Side-chain swaps in a minibinder against a nuclear transport factor 2 family protein

The target was a nuclear transport factor 2 family protein from Acidimicrobiales.

Target sequence: MDAPNPEVTQAVVDRVLIDSLQRAYADGVTRRSWGDVASLFLPDATVSLDLVTRPSIELDGPDAIVGFIGPAVDDFEFFEFAIVNSYVDLWPGADPTLATSRVFMCELRVPRGSKERSDAFGRYDDTYRKVDGTWRIASRRYRSLARFPDGTIHPFGG

Starting minibinder sequence: SNKGWSYEERLGYFLEDVAKAFKKYGRHLRELKEEGNATPEAVEEVIAKLLNELKILYKIFKQ

In silico complex, binder last:
Amino acid sequence: MDAPNPEVTQAVVDRVLIDSLQRAYADGVTRRSWGDVASLFLPDATVSLDLVTRPSIELDGPDAIVGFIGPAVDDFEFFEFAIVNSYVDLWPGADPTLATSRVFMCELRVPRGSKERSDAFGRYDDTYRKVDGTWRIASRRYRSLARFPDGTIHPFGG
Amino acid sequence: SNKGWSYEERLGYFLEDVAKAFKKYGRHLRELKEEGNATPEAVEEVIAKLLNELKILYKIFKQ
């Protein structure tokens, strides 16, 4: 009976760590703990928000990222971030410090002063880098897929 | 990518976002007063949030 080879063992560890990172993001935004959320990004991380119906928003660095997200979440009395599904691709180009993901997610929300839901569904295309043993988000592209009750549905095409 | 958006279109969205921010924080102040929670510290926090949001919106516009 042979132990798993070191590469297989490391792939399992890295997959768990990246899953935990994704869950920490969902947890942090739901708790509105912006310091915790900022710590998940590399100092030079970037976020691109493709809202489809208006110009994309580009955010450079953790402070800009949470500085945008915080006020946006403040619009809602109720806000819960849910990961619908996540697909992680480890080590593109055989580089053990890199990973990517495709995450389908949603924000379950009720605006302040309203009793009606305002849900947003989207997709993240994330990249991750391992620095000093710690995985962090290096880049994220958000694409809006659907919004309810009011919004255009943009079918998954890319 | 913003390559398909003119300067004028981007300016329009910036101005709309600024207007939304003013409306949002104006409502927050009225809600604080109505709830009996309009302490000087709470009011100052709302104003600080507005100013911070305006700074970020301007940076996004200038990209």

Every structure and outcome described here came from prediction, and no affinity was measured.

1. The first variant introduced Tyr13Phe/Lys24Arg into the first helix of the starting binder, the initial reference. Tyr13 had lain against target Arg54 and Pro55 and hydrogen-bonded to the Thr53 backbone; Lys24 had bonded to the target's Pro71 backbone and formed a salt bridge with Asp75. Computed binding went up sharply, and this variant became the reference. Phe13 lost only the hydrogen bond, while Arg24 kept both polar links and rested against target Pro71 and Asp74. Binder Arg27 and His28 gained bonds to Asp74, although Arg27 neared the like-charged target Arg112 and binder Asn2 lost its contacts. Fuller engagement of the acidic patch may explain the gain, but neither swap was tested alone.

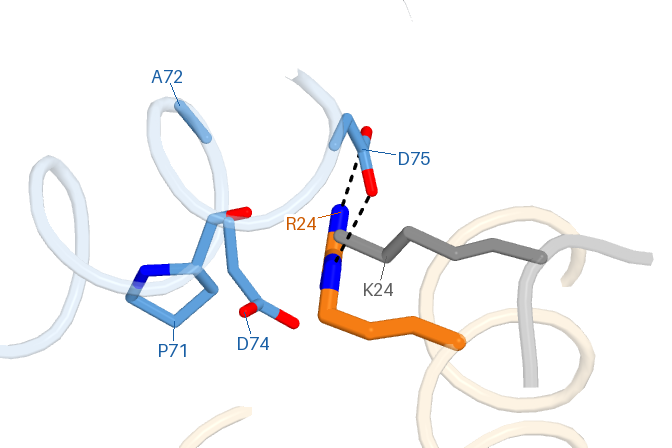
Lys24Arg beside target Pro71, Asp74 and Asp75, with the old side chain gray, the new one orange and target residues blue. Each close-up shows one of several predicted models, with close polar atoms joined by dashes; a bond that most other predictions lack is treated as absent in the text.

2. Arg24Thr/Ile60Val changed that arginine and a second-helix isoleucine that touched target Ile57, Leu59 and Phe68. The variant came out far behind in the prediction and could not be placed reliably on the target. Threonine lacks the reach and charge to pair with target Asp75, and valine offers less nonpolar surface, so either swap could have contributed.

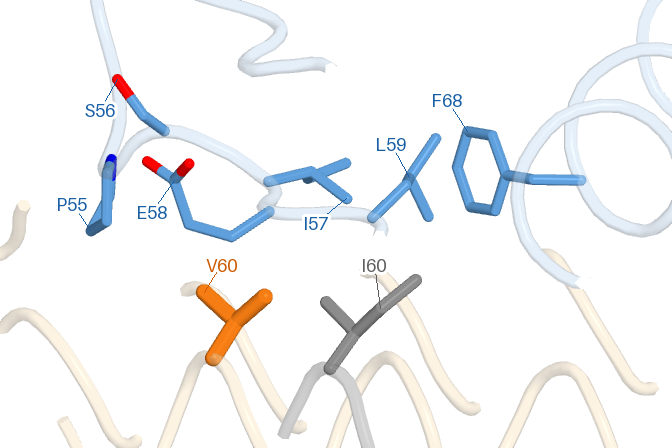
Ile60Val with target residues including Ile57, Leu59 and Phe68.

3. Trp5Phe/Phe13Tyr altered a loop tryptophan lying along target Thr53, Arg54 and Pro55, and a phenylalanine touching the latter two. The pair was predicted to impair binding. Phe5 met the same residues, and Tyr13 recovered its hydrogen bond to the target's Thr53 backbone. The smaller ring at position 5 may have covered the loop less well; the restored bond, at any rate, did not prevent the decline.

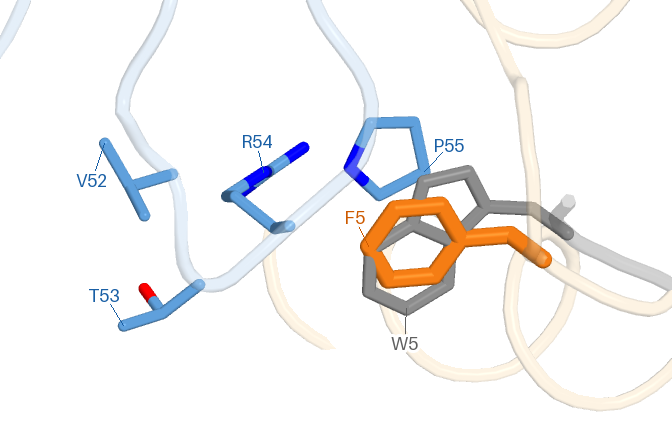
Trp5Phe beside target Val52, Thr53, Arg54 and Pro55.

4. In Ala38Thr/Glu45Lys, the swaps fell in a binder loop and the second helix, at positions without lasting target contact. Computed binding was essentially unchanged, and the reference was retained. Neither new residue engaged the target, which probably explains why even a charge reversal was tolerated.

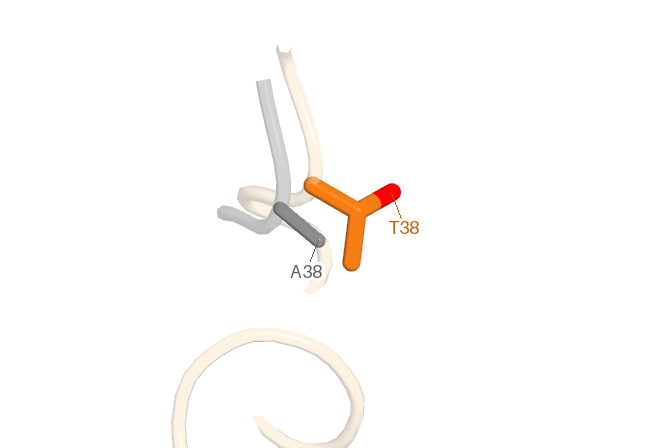
Ala38Thr, with no target residue close enough to draw.

5. Gly4Pro/Tyr7Phe replaced residues in the binder's opening loop and first helix, neither of which consistently touched the target. The prediction put this variant about level with the reference, and it was not kept. Both new residues stayed out of the interface. The backbone of binder Ser1 gained a hydrogen bond to target Asp50, perhaps worth little at a mobile chain end.

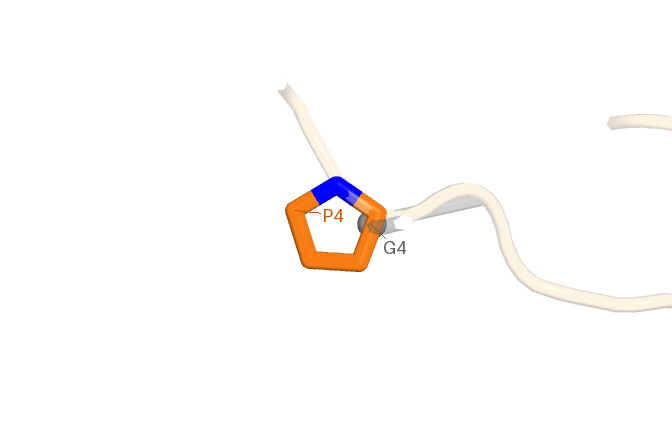
Gly4Pro, with no target residue in drawing range.

6. Arg27Asn/His28Phe exchanged two binder neighbours that held target Asp74, the arginine by a salt bridge and the histidine by a hydrogen bond; Arg27 also touched target Arg112. Computed binding went down steeply. Asn27 made no lasting contact, Phe28 merely leaned on Asp74, and binder Arg24 and Leu57 lost touch with target Asp74 and Phe68, respectively. Depriving the carboxylate of its polar partners apparently outweighed any relief of repulsion from Arg112.

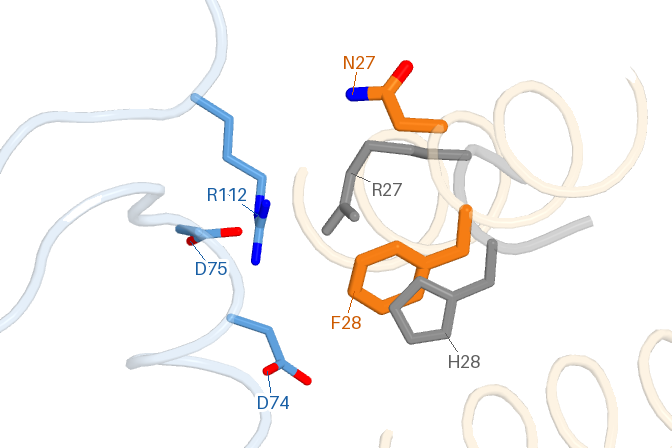
Arg27Asn/His28Phe beside target Asp74, Asp75 and Arg112.

7. Glu53Asp/Leu57Asp modified the second helix, where Glu53 met target Pro71 and Leu57 met target Phe68. This variant came out behind in the prediction. Asp53 still reached Pro71, but Asp57 disengaged, and binder Ile56 and Ile60 lost their respective contacts with target Phe68 and Leu59. A short, charged side chain was probably a poor substitute for leucine beside this hydrophobic surface.

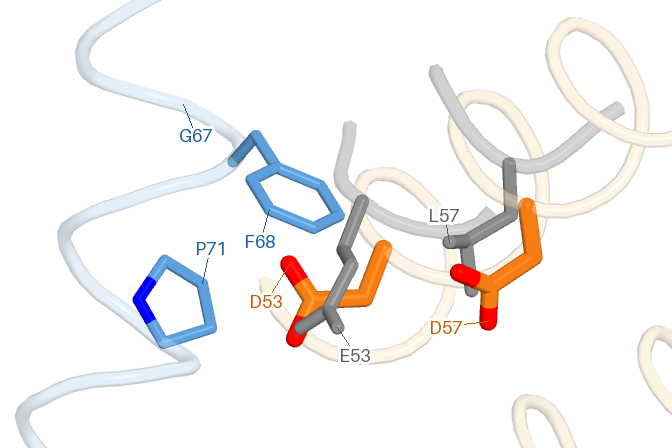
Glu53Asp/Leu57Asp beside target Gly67, Phe68 and Pro71.

8. Arg10Glu/Arg24Val replaced two binder arginines, the first touching target Pro55 and the second engaging Pro71, Asp74 and Asp75. Together the swaps were predicted to impair binding severely, and no dependable arrangement of the complex emerged. Valine's side chain cannot make the polar bonds of Arg24, a plausible cause that could not be separated from the charge reversal at position 10.

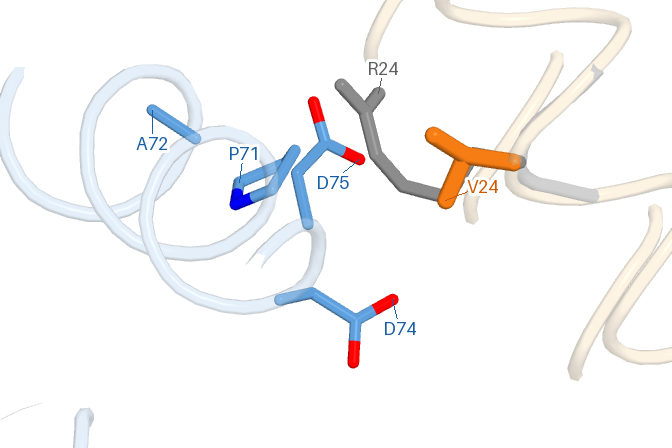
Arg24Val, laid onto the reference pose, beside target Pro71, Asp74 and Asp75.

9. Phe13Met/Gln63Val changed the ring against target Arg54 and Pro55, along with the terminal glutamine, which hydrogen-bonded to the target's Glu58 backbone. A large drop in computed binding followed. Met13 touched only Arg54, Val63 met Glu58 without the bond, and binder Ile56 parted from target Phe68. Flat aromatic rings often sit well against proline, so losing the ring may have mattered alongside losing the amide.

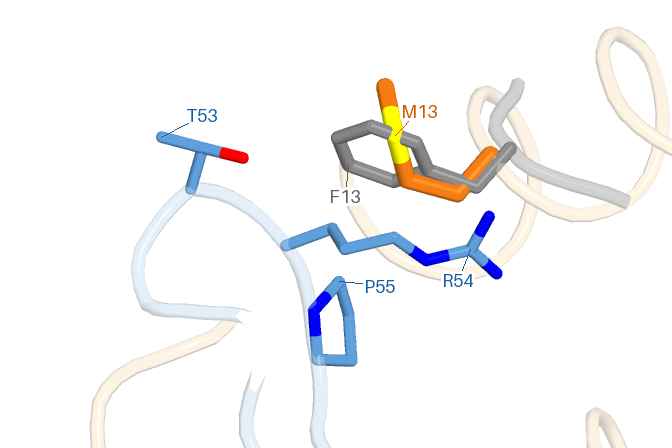
Phe13Met beside target Thr53, Arg54 and Pro55.

10. Arg24Asn/Ile60His returned to the arginine paired with target Asp75 and the isoleucine among target Ile57, Leu59 and Phe68. The prediction left the variant far behind, with its placement uncertain. Asparagine can donate hydrogen bonds but is short and neutral, while histidine brings polarity to a nonpolar patch, so both were plausibly mismatched.

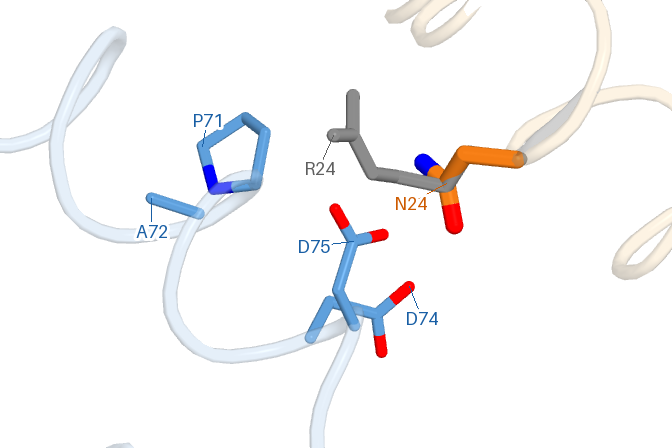
Arg24Asn, superimposed on the reference pose, near target Pro71, Asp74 and Asp75.

11. With Phe13Arg/Leu57Val, the binder exchanged the ring beside target Arg54 and Pro55 and the leucine beside target Phe68. Computed binding went down greatly, and the modelled complex was too uncertain to read contacts from. Arg13 might have been repelled by target Arg54, and valine might have fallen short of Phe68.

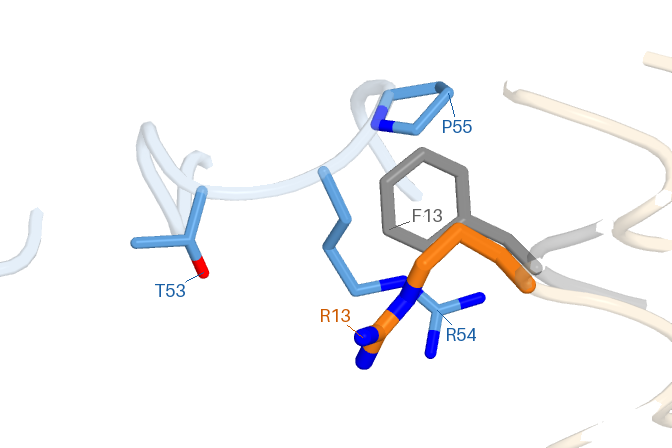
Phe13Arg with target Thr53, Arg54 and Pro55.

12. Arg27Asp/Leu57Ile altered the binder's salt-bridge partner for target Asp74 and, again, its leucine against target Phe68. The combination was predicted to impair binding heavily and yielded no trustworthy geometry. Setting one carboxylate beside another seemed the likelier problem, although the different branching of isoleucine could not be assumed harmless.

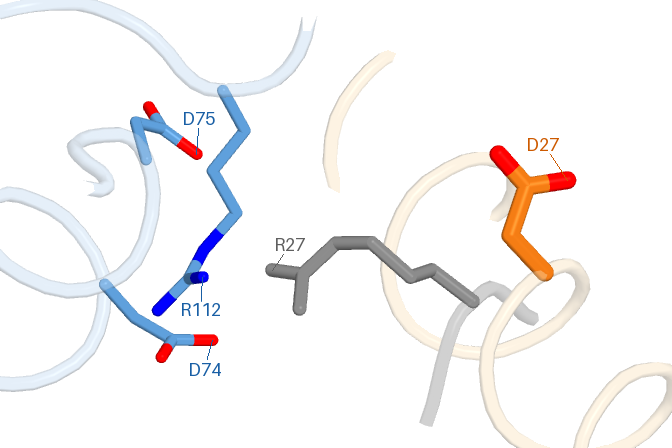
Arg27Asp with target Asp74, Asp75 and Arg112.

13. Asp17Glu/Arg27Tyr involved two salt bridges, from binder Asp17 to target Arg54 and from binder Arg27 to target Asp74. The variant finished far behind in the prediction, without a settled position on the target. Tyrosine could not supply the positive charge, and the longer glutamate may have misaligned the other pair; their separate effects remained unknown.

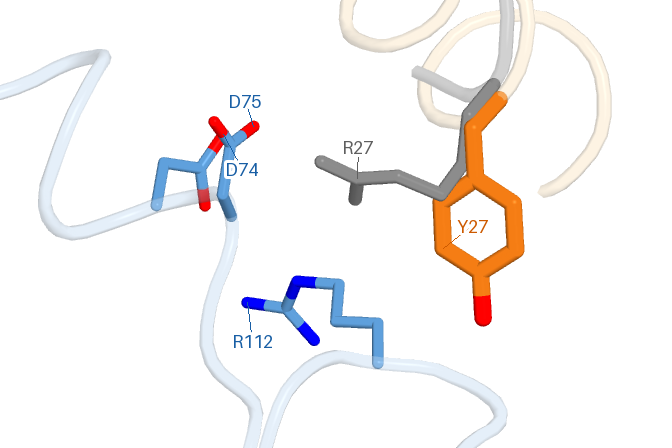
Arg27Tyr near target Asp74, Asp75 and Arg112.

14. Phe13Asp/Glu53Leu replaced the ring lying on target Arg54 and Pro55 and the glutamate touching target Pro71. Computed binding went down by a wide margin, and new contacts could not be assigned with confidence. Any attraction between aspartate and Arg54 presumably failed to make up for the missing aromatic surface, though Leu53 may have added to the loss.

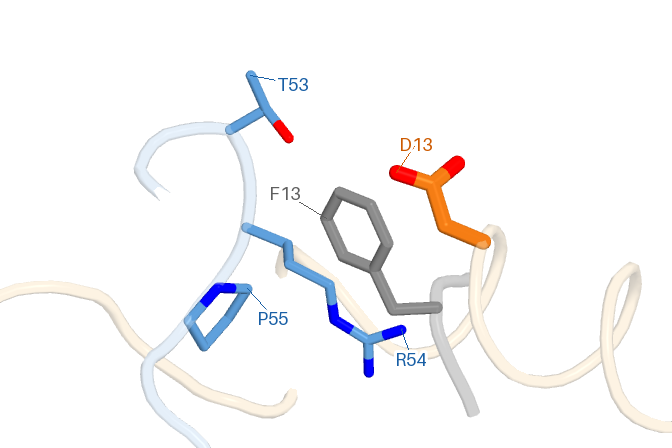
Phe13Asp, laid onto the reference pose, beside target Thr53, Arg54 and Pro55.

15. Tyr7Glu/Tyr25Phe changed two first-helix tyrosines, of which Tyr7 had no persistent target contact and Tyr25 only grazed target Pro71. The swaps were predicted to improve binding, and both were carried forward in the new reference. Neither new residue held onto the target. Elsewhere, binder Asn2 regained its contact with target Pro55 and its hydrogen bond to the Ser56 backbone, while binder Arg24 drew away from target Asp74. An indirect effect on the binder's shape was possible, but contacts at the swapped positions did not explain the gain.

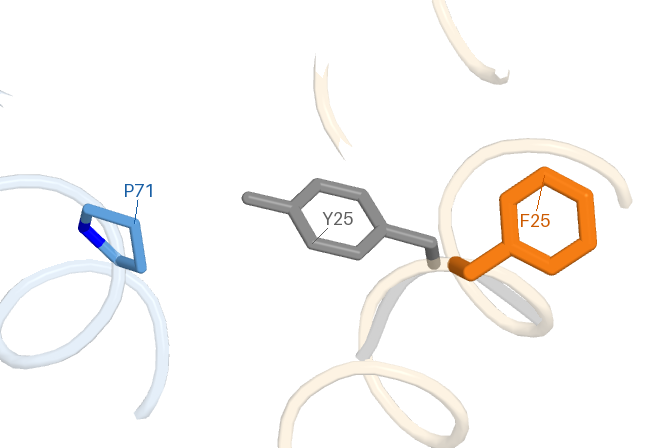
Tyr25Phe beside target Pro71.

16. Asn2Phe/Trp5Ile altered the binder's opening loop, where Asn2 engaged target Pro55 and Ser56 and Trp5 covered target Thr53 through Pro55. Against the new reference, computed binding went down. Phe2 spread along target Val52 through Pro55 without the bond to Ser56, and Ile5 reached only Pro55. The added ring apparently did not compensate for the loss of the tryptophan and the hydrogen bond.

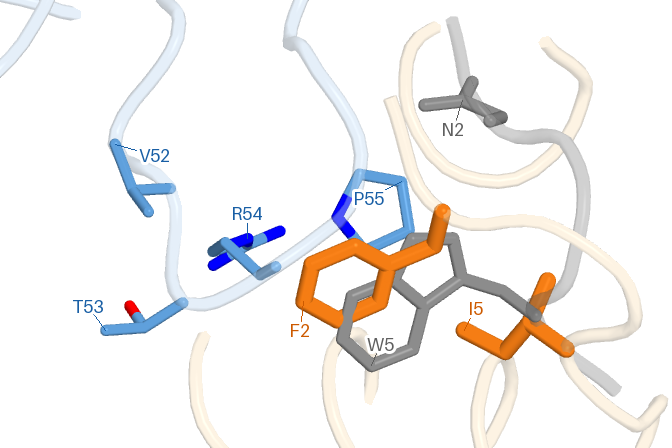
Asn2Phe/Trp5Ile beside target Val52 through Pro55, with the old binder laid onto the new pose.

17. Lys3Ser/Lys23Glu replaced lysines in the opening loop and first helix, neither in regular contact with the target. Predicted binding stayed about the same, and the swaps were not adopted. Ser3 and Glu23 likewise found no target partner, suggesting that charge mattered little at these positions.

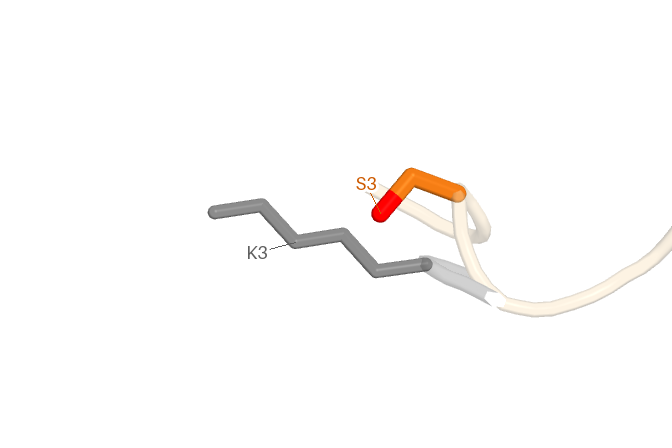
Lys3Ser, with no target residue near enough to show.

18. Lys3Ser/Thr39Ser combined swaps at two binder loop positions that lacked sustained target contact. The prediction showed no appreciable change, so the reference stood. Both serines remained outside the interface, where a small polar side chain was probably easy to accommodate.

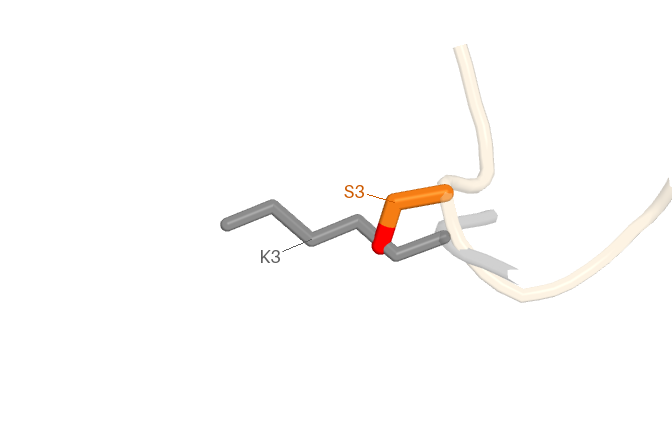
The Lys3Ser swap of this variant, with no target residue within drawing distance.

The best design overall was variant 15, which carried Tyr7Glu/Tyr13Phe/Lys24Arg/Tyr25Phe. It came out far ahead of the starting binder in the prediction, and its interface was modelled with confidence.

Final minibinder sequence: SNKGWSEEERLGFFLEDVAKAFKRFGRHLRELKEEGNATPEAVEEVIAKLLNELKILYKIFKQ

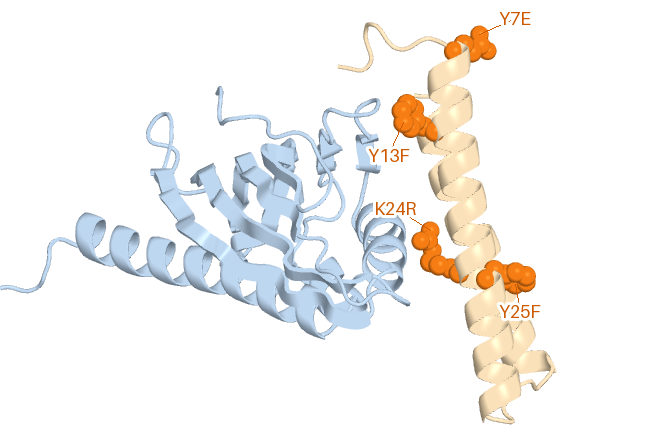
The whole final complex, with the target pale blue, the binder pale orange and the side chains that differ from the start as orange spheres.

The predictions favored a binder that served three regions of the target. At the target's acidic Asp74 and Asp75, they favored long, positively charged side chains and hydrogen-bond donors: binder Arg24 paired with Asp75 and bonded to the target's Pro71 backbone, while binder Arg27 and His28 held Asp74. Along the target loop from Thr53 to Ser56, they favored aromatic rings, tryptophan at binder position 5 and phenylalanine at 13, accompanied by binder Asp17 opposite target Arg54 and binder Asn2 bonding to the Ser56 backbone. On the target's hydrophobic Ile57, Leu59 and Phe68, they favored the bulky aliphatic binder residues Ile56, Leu57 and Ile60, flanked by binder Glu53 against target Pro71 and binder Gln63 bonding to the target's Glu58 backbone.

Because the swaps came in pairs, these preferences remained inferences for any single position. Within that limit, the predictions argued against giving up the arginine at binder position 24 or 27 or the ring at 13, since every such variant fell far behind. They also disfavored a smaller side chain at 5, and shorter or more polar ones at 57 and 60. Swaps away from the interface mostly left computed binding unchanged, with Tyr7Glu/Tyr25Phe the favorable exception. What the predictions favored most was positive charge at the acidic patch, aromatic surface over the loop and close nonpolar contact around target Phe68.